The starting design was an 85-residue helical minibinder directed at large ribosomal subunit protein uL22 from an unclassified Planctomycetota bacterium. All structures and binding effects described here were computed, and none was measured.

Target sequence: MGYRASHQYARISPRKAGLVMSMIRGMPLEEALRVLDFSPRRAAKLVARVLRSAMANADEQEADLELLYVADARADQGPALRRMTPRARGSADVRRRPTCHLMVELEEAED

Starting design: DEEDEDELDLIIPGFKYILRLAKKGKISKEEAEELVEEAVKIFKKKYKNDDGGDEDDEEDFYDNMQMLKDIVYNFLKSLFQKKNQ

Folding the sequences together gives this model.
Amino acid sequence: MGYRASHQYARISPRKAGLVMSMIRGMPLEEALRVLDFSPRRAAKLVARVLRSAMANADEQEADLELLYVADARADQGPALRRMTPRARGSADVRRRPTCHLMVELEEAED
Amino acid sequence: DEEDEDELDLIIPGFKYILRLAKKGKISKEEAEELVEEAVKIFKKKYKNDDGGDEDDEEDFYDNMQMLKDIVYNFLKSLFQKKNQ
């Protein structure tokens, strides 16, 4: 039915990735990739990578890649990686390293 | 409750609507770009008036807004240009 790919624990804000996901949701795959490839943003590059993984899965199943569109795109908040960087200043820099669970699902446009 | 989104979540449907109008030929590329800029101006103003602005949040807001604008402008460019690829 759909062709999925995911990228767990992506080191990117779920907010930033979610915005990219919202922009591409419903777009034909080719257009989504083209738009994301022109963006220098890390979020766009990560999402494009997940899209390509889903495209490869669809290609293995002999889907018509020109009929593929982004049926679902989500960036779910993952566990925050708390990295206590040892500091000579004695304060623990509790850096909240957000993680993100990226998921896309492609579907063929059906007649 | 303001955590359901920030201005960036609310502007995305507007951007997609503008793109749909341009795709249907209802507005020109320039009209679409002006609508995008107007929306950005409105939402930047709303964000600034919120005064919840930490310096880090403010930079993220503008960076994310610019990211969304770049995506929209690239799509408009692709839509109105004959790209030979």
């Amino acid at each position: 039915m759909g062709y999925r790919a995911s990228h767990q624990y992506a080191r990117i804000s779920p907010r930033k990735a979610g915005l990219v996901m919202s922009m591409i949701r419903g777009m034909p795959l080719e257009e989504a990739l083209r738009v994301l490839d022109f963006s220098p943003r890390r979020a766009a590059k990560l999402v494009a990578r997940v899209l390509r993984s889903a495209m490869a899965n669809a290609d293995e199943q002999e889907a018509d890649l020109e009929l593929l569109y982004v049926a679902d795109a989500r960036a779910d908040q993952g566990p925050a990686l708390r990295r206590m960087t040892p500091r000579a200043r004695g304060s623990a820099d509790v850096r909240r390293r957000p993680t993100c669970h990226l998921m896309v699902e492609l579907e063929e446009a059906e007649d | 409750d303001e955590e359901d989104e920030d201005e960036l979540d609310l502007i995305i449907p507007g951007f997609k609507y503008i793109l749909r109008l341009a795709k249907k030929g209802k507005i020109s590329k320039e009209e679409a770009e002006e609508l995008v800029e107007e929306a950005v101006k409105i939402f930047k103003k709303k964000y600034k008036n919120d005064d919840g602005g930490d310096e880090d949040d403010e930079e993220d807001f503008y960076d994310n807004m610019q990211m969304l604008k770049d995506i929209v402008y690239n799509f408009l460019k692709s839509l109105f240009q004959k790209k030979n690829q």

The binder sat on the target through helices 1 and 3. Its L8, I12, F15, M67, L68, I71 and F75 covered a hydrophobic patch formed by target L19, V20, M23, M27 and V35. Around this patch, binder D6 and D9 paired with target R15, binder D63 paired with target K16 and R41, and binder K16 hydrogen-bonded to the backbone of target S22 and R25. Below, residues belong to the binder unless marked as the target's.

## Trial 1

The D9S/I71A variant showed far poorer predicted binding than the starting design. It had no reliable pose. Serine removed the charge that paired with target R15, and alanine probably left a gap where I71 had met target M23 and V35.

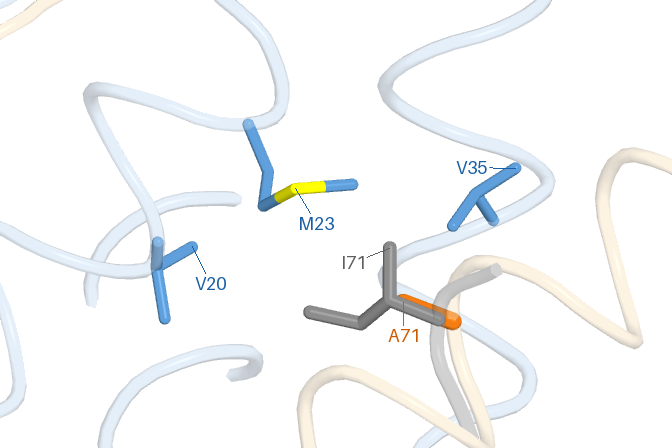
I71A overlaid on the earlier pose near target V20, M23 and V35, with the old side chain gray, the new one orange and target residues blue. Throughout, dashed lines are the polar contacts of just the one model drawn; some don't hold up in repeat predictions, and the text doesn't count them.

## Trial 2

E5N, D63N, M67Y and N74D, applied to the running best, yielded a much looser predicted binder. Its placement was uncertain. D63N neutralized the partner of target K16 and R41, while tyrosine may have fitted badly where flexible M67 had lain against target L19 and V20.

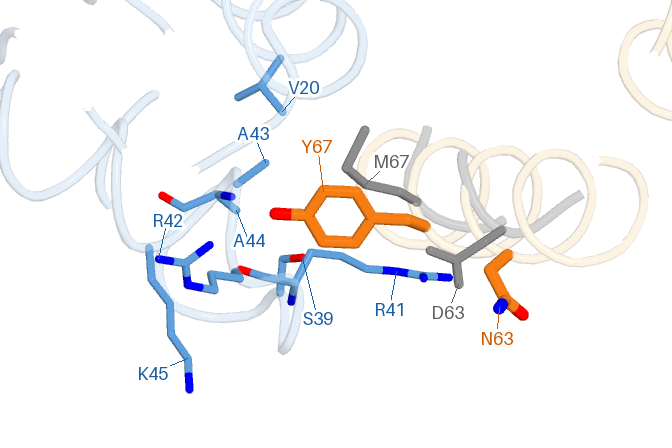
M67Y and D63N overlaid on the earlier pose near target V20, S39 and R41.

## Trial 3

Upon D9N and F75M, the complex was predicted to form far less readily. The mutations removed a charge facing target R15 and an aromatic ring lying on target M27, E31 and V35. Without a dependable pose, neither could be singled out.

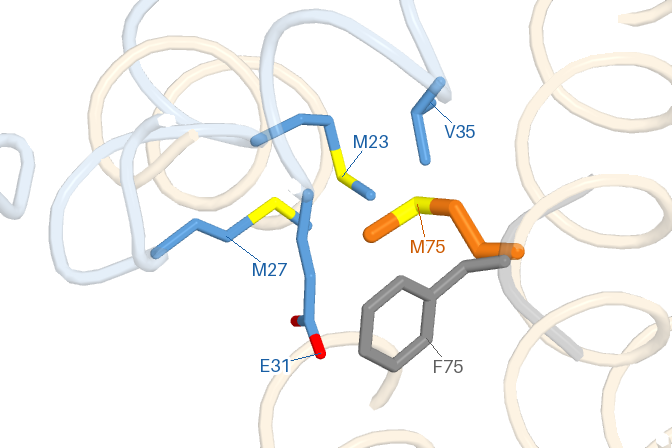
F75M overlaid on the earlier pose near target M23, M27, E31 and V35.

## Trial 4

The L8R/D63N/V72I/F75W variant showed much poorer computed binding. No clear arrangement emerged. Arginine put a positive charge where L8 had touched target L19, on an already basic surface, and D63 again lost its charge. Tryptophan may also have crowded the site of F75.

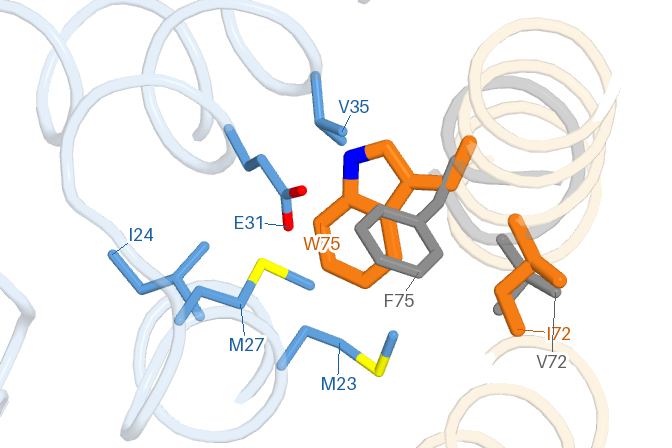
F75W and V72I overlaid on the earlier pose near target M23, M27, E31 and V35.

## Trial 5

I12V and D70W yielded a far looser binder in the model. The pose was unresolved. Valine trimmed a side chain resting on target L19, S22 and M23, while tryptophan replaced an acid near target R41 with a bulky ring, plausibly the more disruptive change.

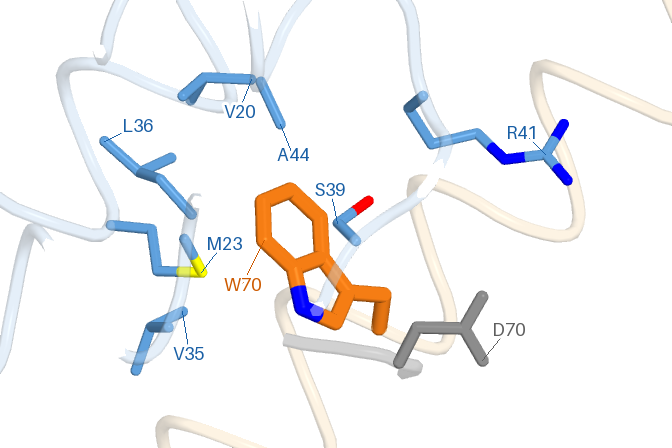
D70W near target V35, S39 and R41.

## Trial 6

With L19K, Q66I, I71M and V72A, the complex was expected to form much less readily. The binder found no settled position. Its L19 and V72 had only grazed target M23, Q66 had leaned on target R41, and I71 had been central, so the hydrophobic face may have been disturbed in several places.

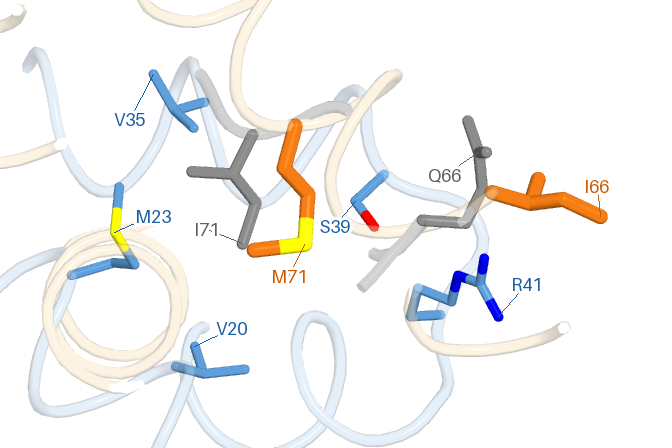
I71M and Q66I overlaid on the earlier pose near target M23, V35 and R41.

## Trial 7

The N64I/I71T variant showed poorer predicted binding. Although its pose was uncertain, the chemistry suggested two costs: isoleucine could not keep the hydrogen bond from N64 to target K16, and threonine brought a hydroxyl toward nonpolar target M23 and V35.

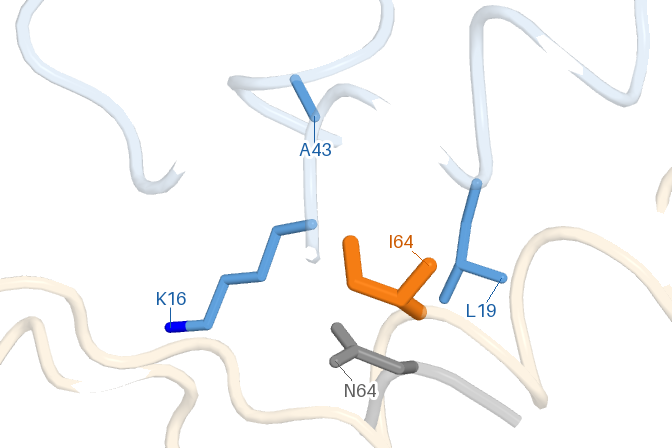
N64I near target K16 and L19.

## Trial 8

D9F, N64D and F75M yielded a looser modelled binder. Together they removed an acid facing target R15, added one beside target K16 and took a ring off target V35. No trustworthy pose was available to separate these effects.

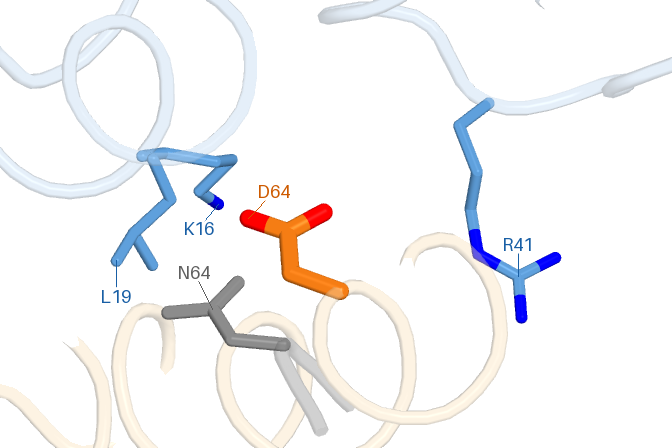
N64D near target K16, L19 and R41.

## Trial 9

Upon F15Y, N64I and S78P, predicted complex formation fell sharply. The binder could not be placed reliably. F15Y added a hydroxyl near target M23, and N64I again removed a polar partner of target K16. Proline could not reproduce the serine hydrogen bond to target R34 and probably distorted helix 3.

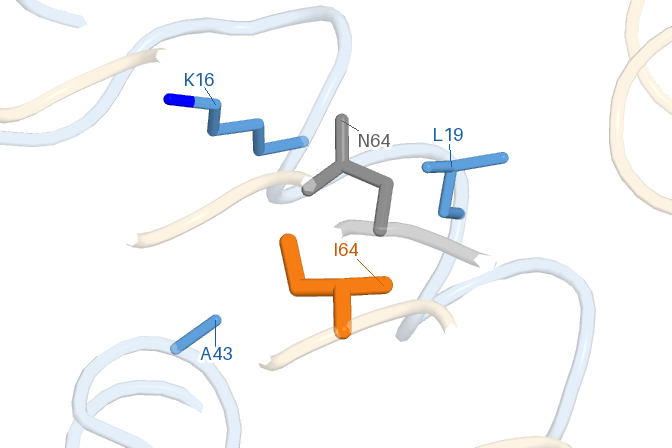
N64I beside target K16, L19 and A43.

## Trial 10

The L8A/D9E/D63R/L68I variant showed far poorer predicted binding. Its pose was undetermined. Charge reversal at position 63 likely turned attraction to target K16 and R41 into repulsion, while L8A and L68I altered the packing around target L19.

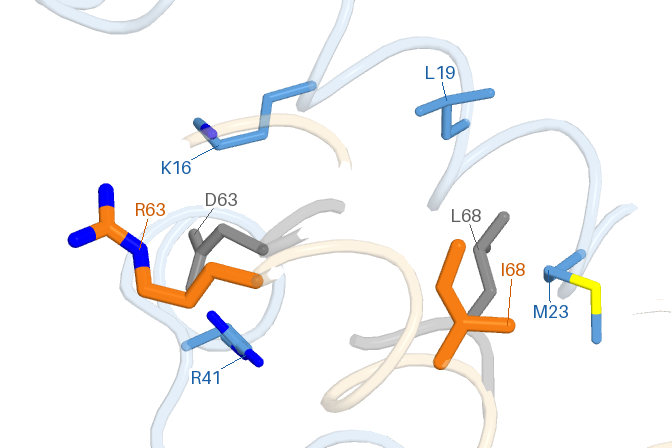
L68I and D63R overlaid on the earlier pose near target K16, L19, M23 and R41.

## Trial 11

I12V, F75M, S78Y and K83Q yielded a binder predicted to be roughly equivalent to the running best. V12 kept target S22 and M23 but lost L19, and M75 traded target E31 for M23. Y78 gave up the hydrogen bond to target R34 but lay against that residue and target E31, while position 83 stayed uninvolved. I12V and F75M were thus tolerable in this combination, but the starting design was retained.

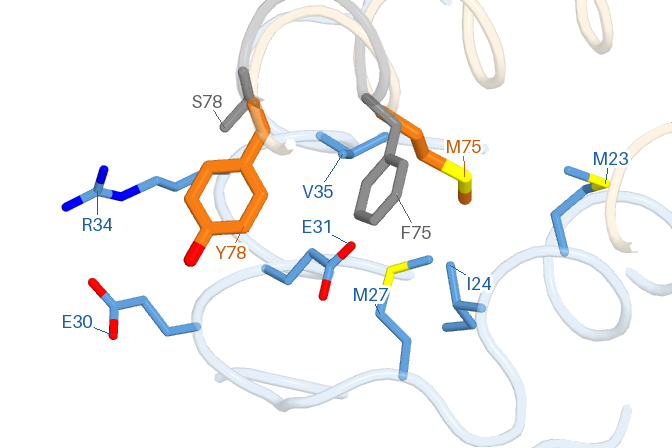
F75M and S78Y near target M23, M27, E31, R34 and V35.

## Trial 12

After I12W, L68W, I71K and F75K, the complex was predicted to form far less readily. No credible pose remained. The tryptophans probably overfilled the space around target L19 and M23, and the lysines put charge where nonpolar side chains had covered target V35.

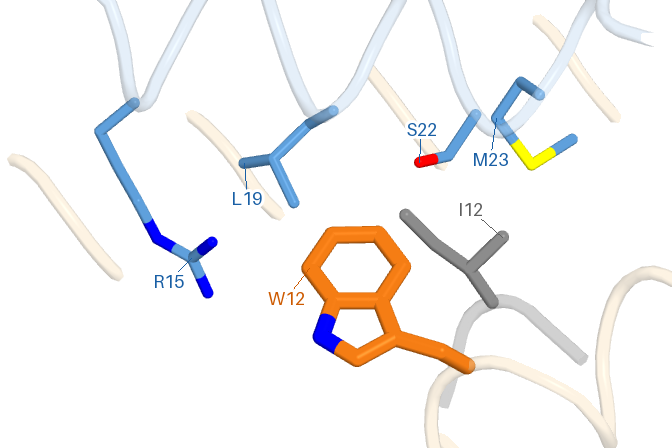
I12W overlaid on the earlier pose near target L19, S22 and M23.

## Trial 13

The E5T/N64D/D70E/N74L variant showed better predicted binding. Where N64 had hydrogen-bonded to target K16, D64 formed salt bridges with target R15 and K16 and still touched target L19. The longer E70 reached target R41, which D70 had only brushed. L74 extended the contact with target F38 to V35 and S39, while T5 made no lasting contact. Better charge pairing and wider nonpolar coverage may both have contributed, and this variant became the running best.

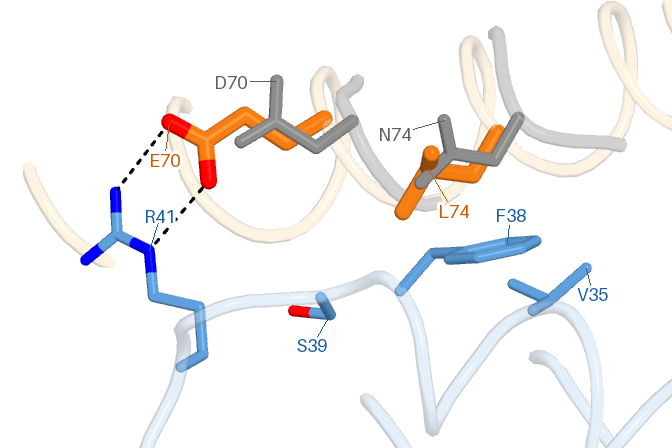
N74L and D70E near target V35, F38, S39 and R41.

## Trial 14

D9F and Q81E, applied to the new running best, yielded a tighter predicted binder. D9 no longer had a stable partner in that design, whereas F9 lay across target G18, L19 and S22, where the absence of a side chain on glycine probably left room for a ring. Position 81 remained off the interface. D9F had accompanied a loss in trial 8, so its effect may have depended on the other residues present. Both mutations were kept.

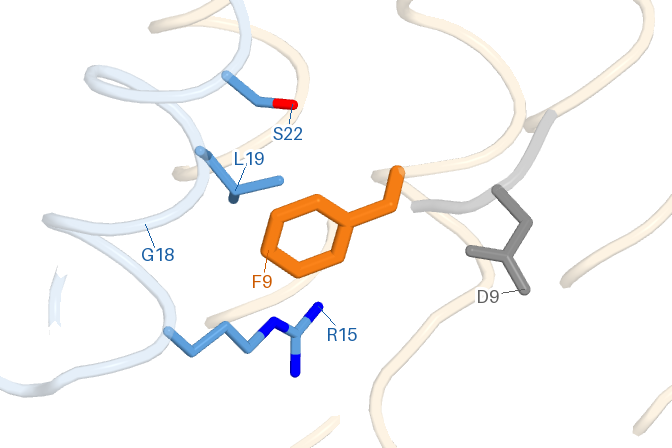
D9F near target G18, L19 and S22.

## Trial 15

Upon I12V, P13G, K45N and S78Y, the modelled complex formed more readily. S78 had by then only skimmed the target, but Y78 hydrogen-bonded to target E30 and rested on target E31 and R34. Binder K23 gained a salt bridge to target E31, while V12 lost target L19 and V72 lost target M23. G13 and N45 made no persistent contact. The tyrosine was a plausible contributor, although trial 11 had included it without a net gain. All four mutations were carried forward.

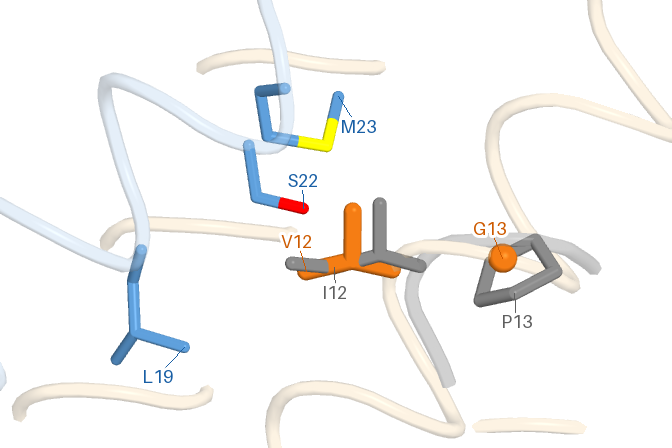
I12V and P13G near target L19, S22 and M23.

## Trial 16

The E2P/D4A/I71L variant showed better computed binding. L71 touched target M23 just as I71 had, and positions 2 and 4 stayed clear of the target, so the contacts did not explain the gain. This variant became the running best.

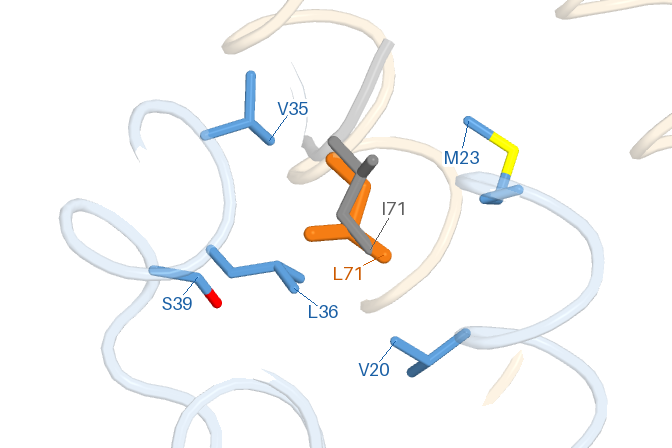
I71L near target V20, M23 and V35.

## Trial 17

L8I, L68Y and L71P yielded a much looser predicted binder. It had no well-defined pose. Each mutation replaced a leucine resting on target L19 or M23. Proline likely disrupted helix 3, and tyrosine may have been too large for position 68.

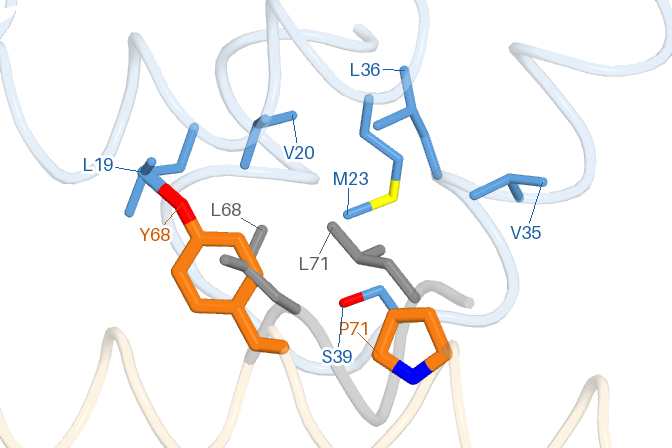
L71P and L68Y near target L19, M23 and V35.

## Trial 18

With L8V, F9R and L71Q, the complex was expected to form far less readily. Its geometry was uncertain. Position 8 became smaller, and charged or polar groups replaced the ring on target G18 and L19 and the leucine on target M23, presumably weakening the hydrophobic contact.

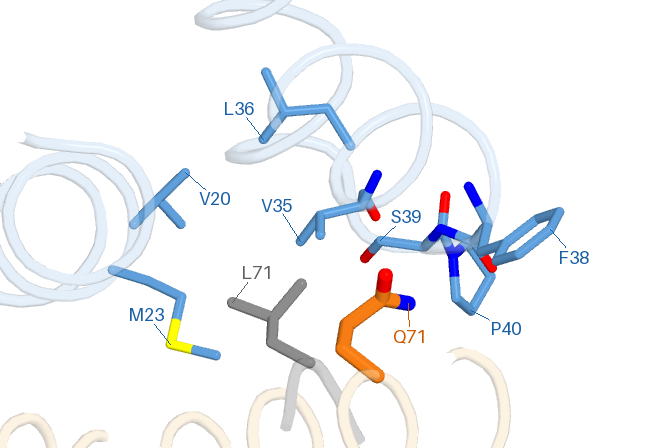
L71Q near target V20, M23 and V35.

## Trial 19

The E7L/E55P variant showed better predicted binding. Neither position contacted the target steadily before or after. However, T5 gained a hydrogen bond to target R15 and L8 also settled against it, suggesting an indirect adjustment of helix 1. Both mutations were kept.

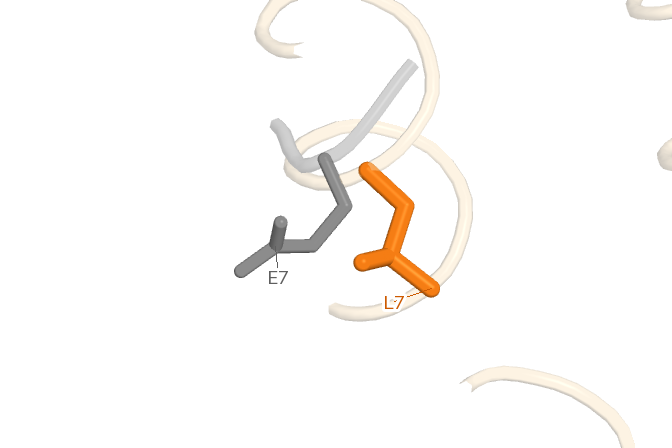
E7L, with no target residue close enough to be drawn.

## The best design and what the predictions favored

The variant from trial 19 was the best overall, with far better predicted binding than the start and a confidently modelled interface.

Final design: DPEATDLLFLIVGGFKYILRLAKKGKISKEEAEELVEEAVKIFKNKYKNDDGGDPDDEEDFYDDMQMLKELVYLFLKYLFEKKNQ

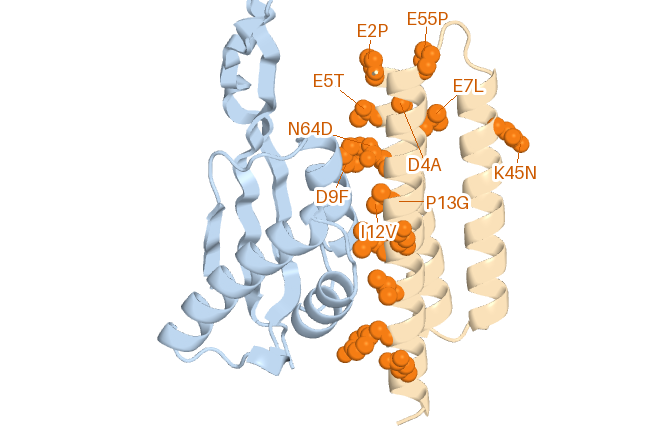
The whole final complex, with the target pale blue, the binder pale orange and side chains that differ from the start as orange spheres.

The predictions favored a hydrophobic center over target L19, M23 and V35. This was supplied by leucines at 8, 68, 71 and 74, valine or isoleucine at 12, methionine at 67 and phenylalanines at 15 and 75. Aromatic rings suited the margins, with F9 over target G18 and Y78 against target E31 and R34.

Around that center, they favored complementary charge: acids at 63, 64 and 70 for target R15, K16 and R41, and lysine at 23 for target E31. Binder K16 and T5 added hydrogen bonds to the target backbone and to target R15, respectively.

Predicted binding suffered in variants that lost the acid at 63, put polar or very small residues at 71, placed larger aromatics at 12, 67 or 68, set arginine at 8 or 9, or introduced proline into the contacting stretch of helix 3. Because mutations were always tested in groups, these preferences remain inferences rather than isolated effects.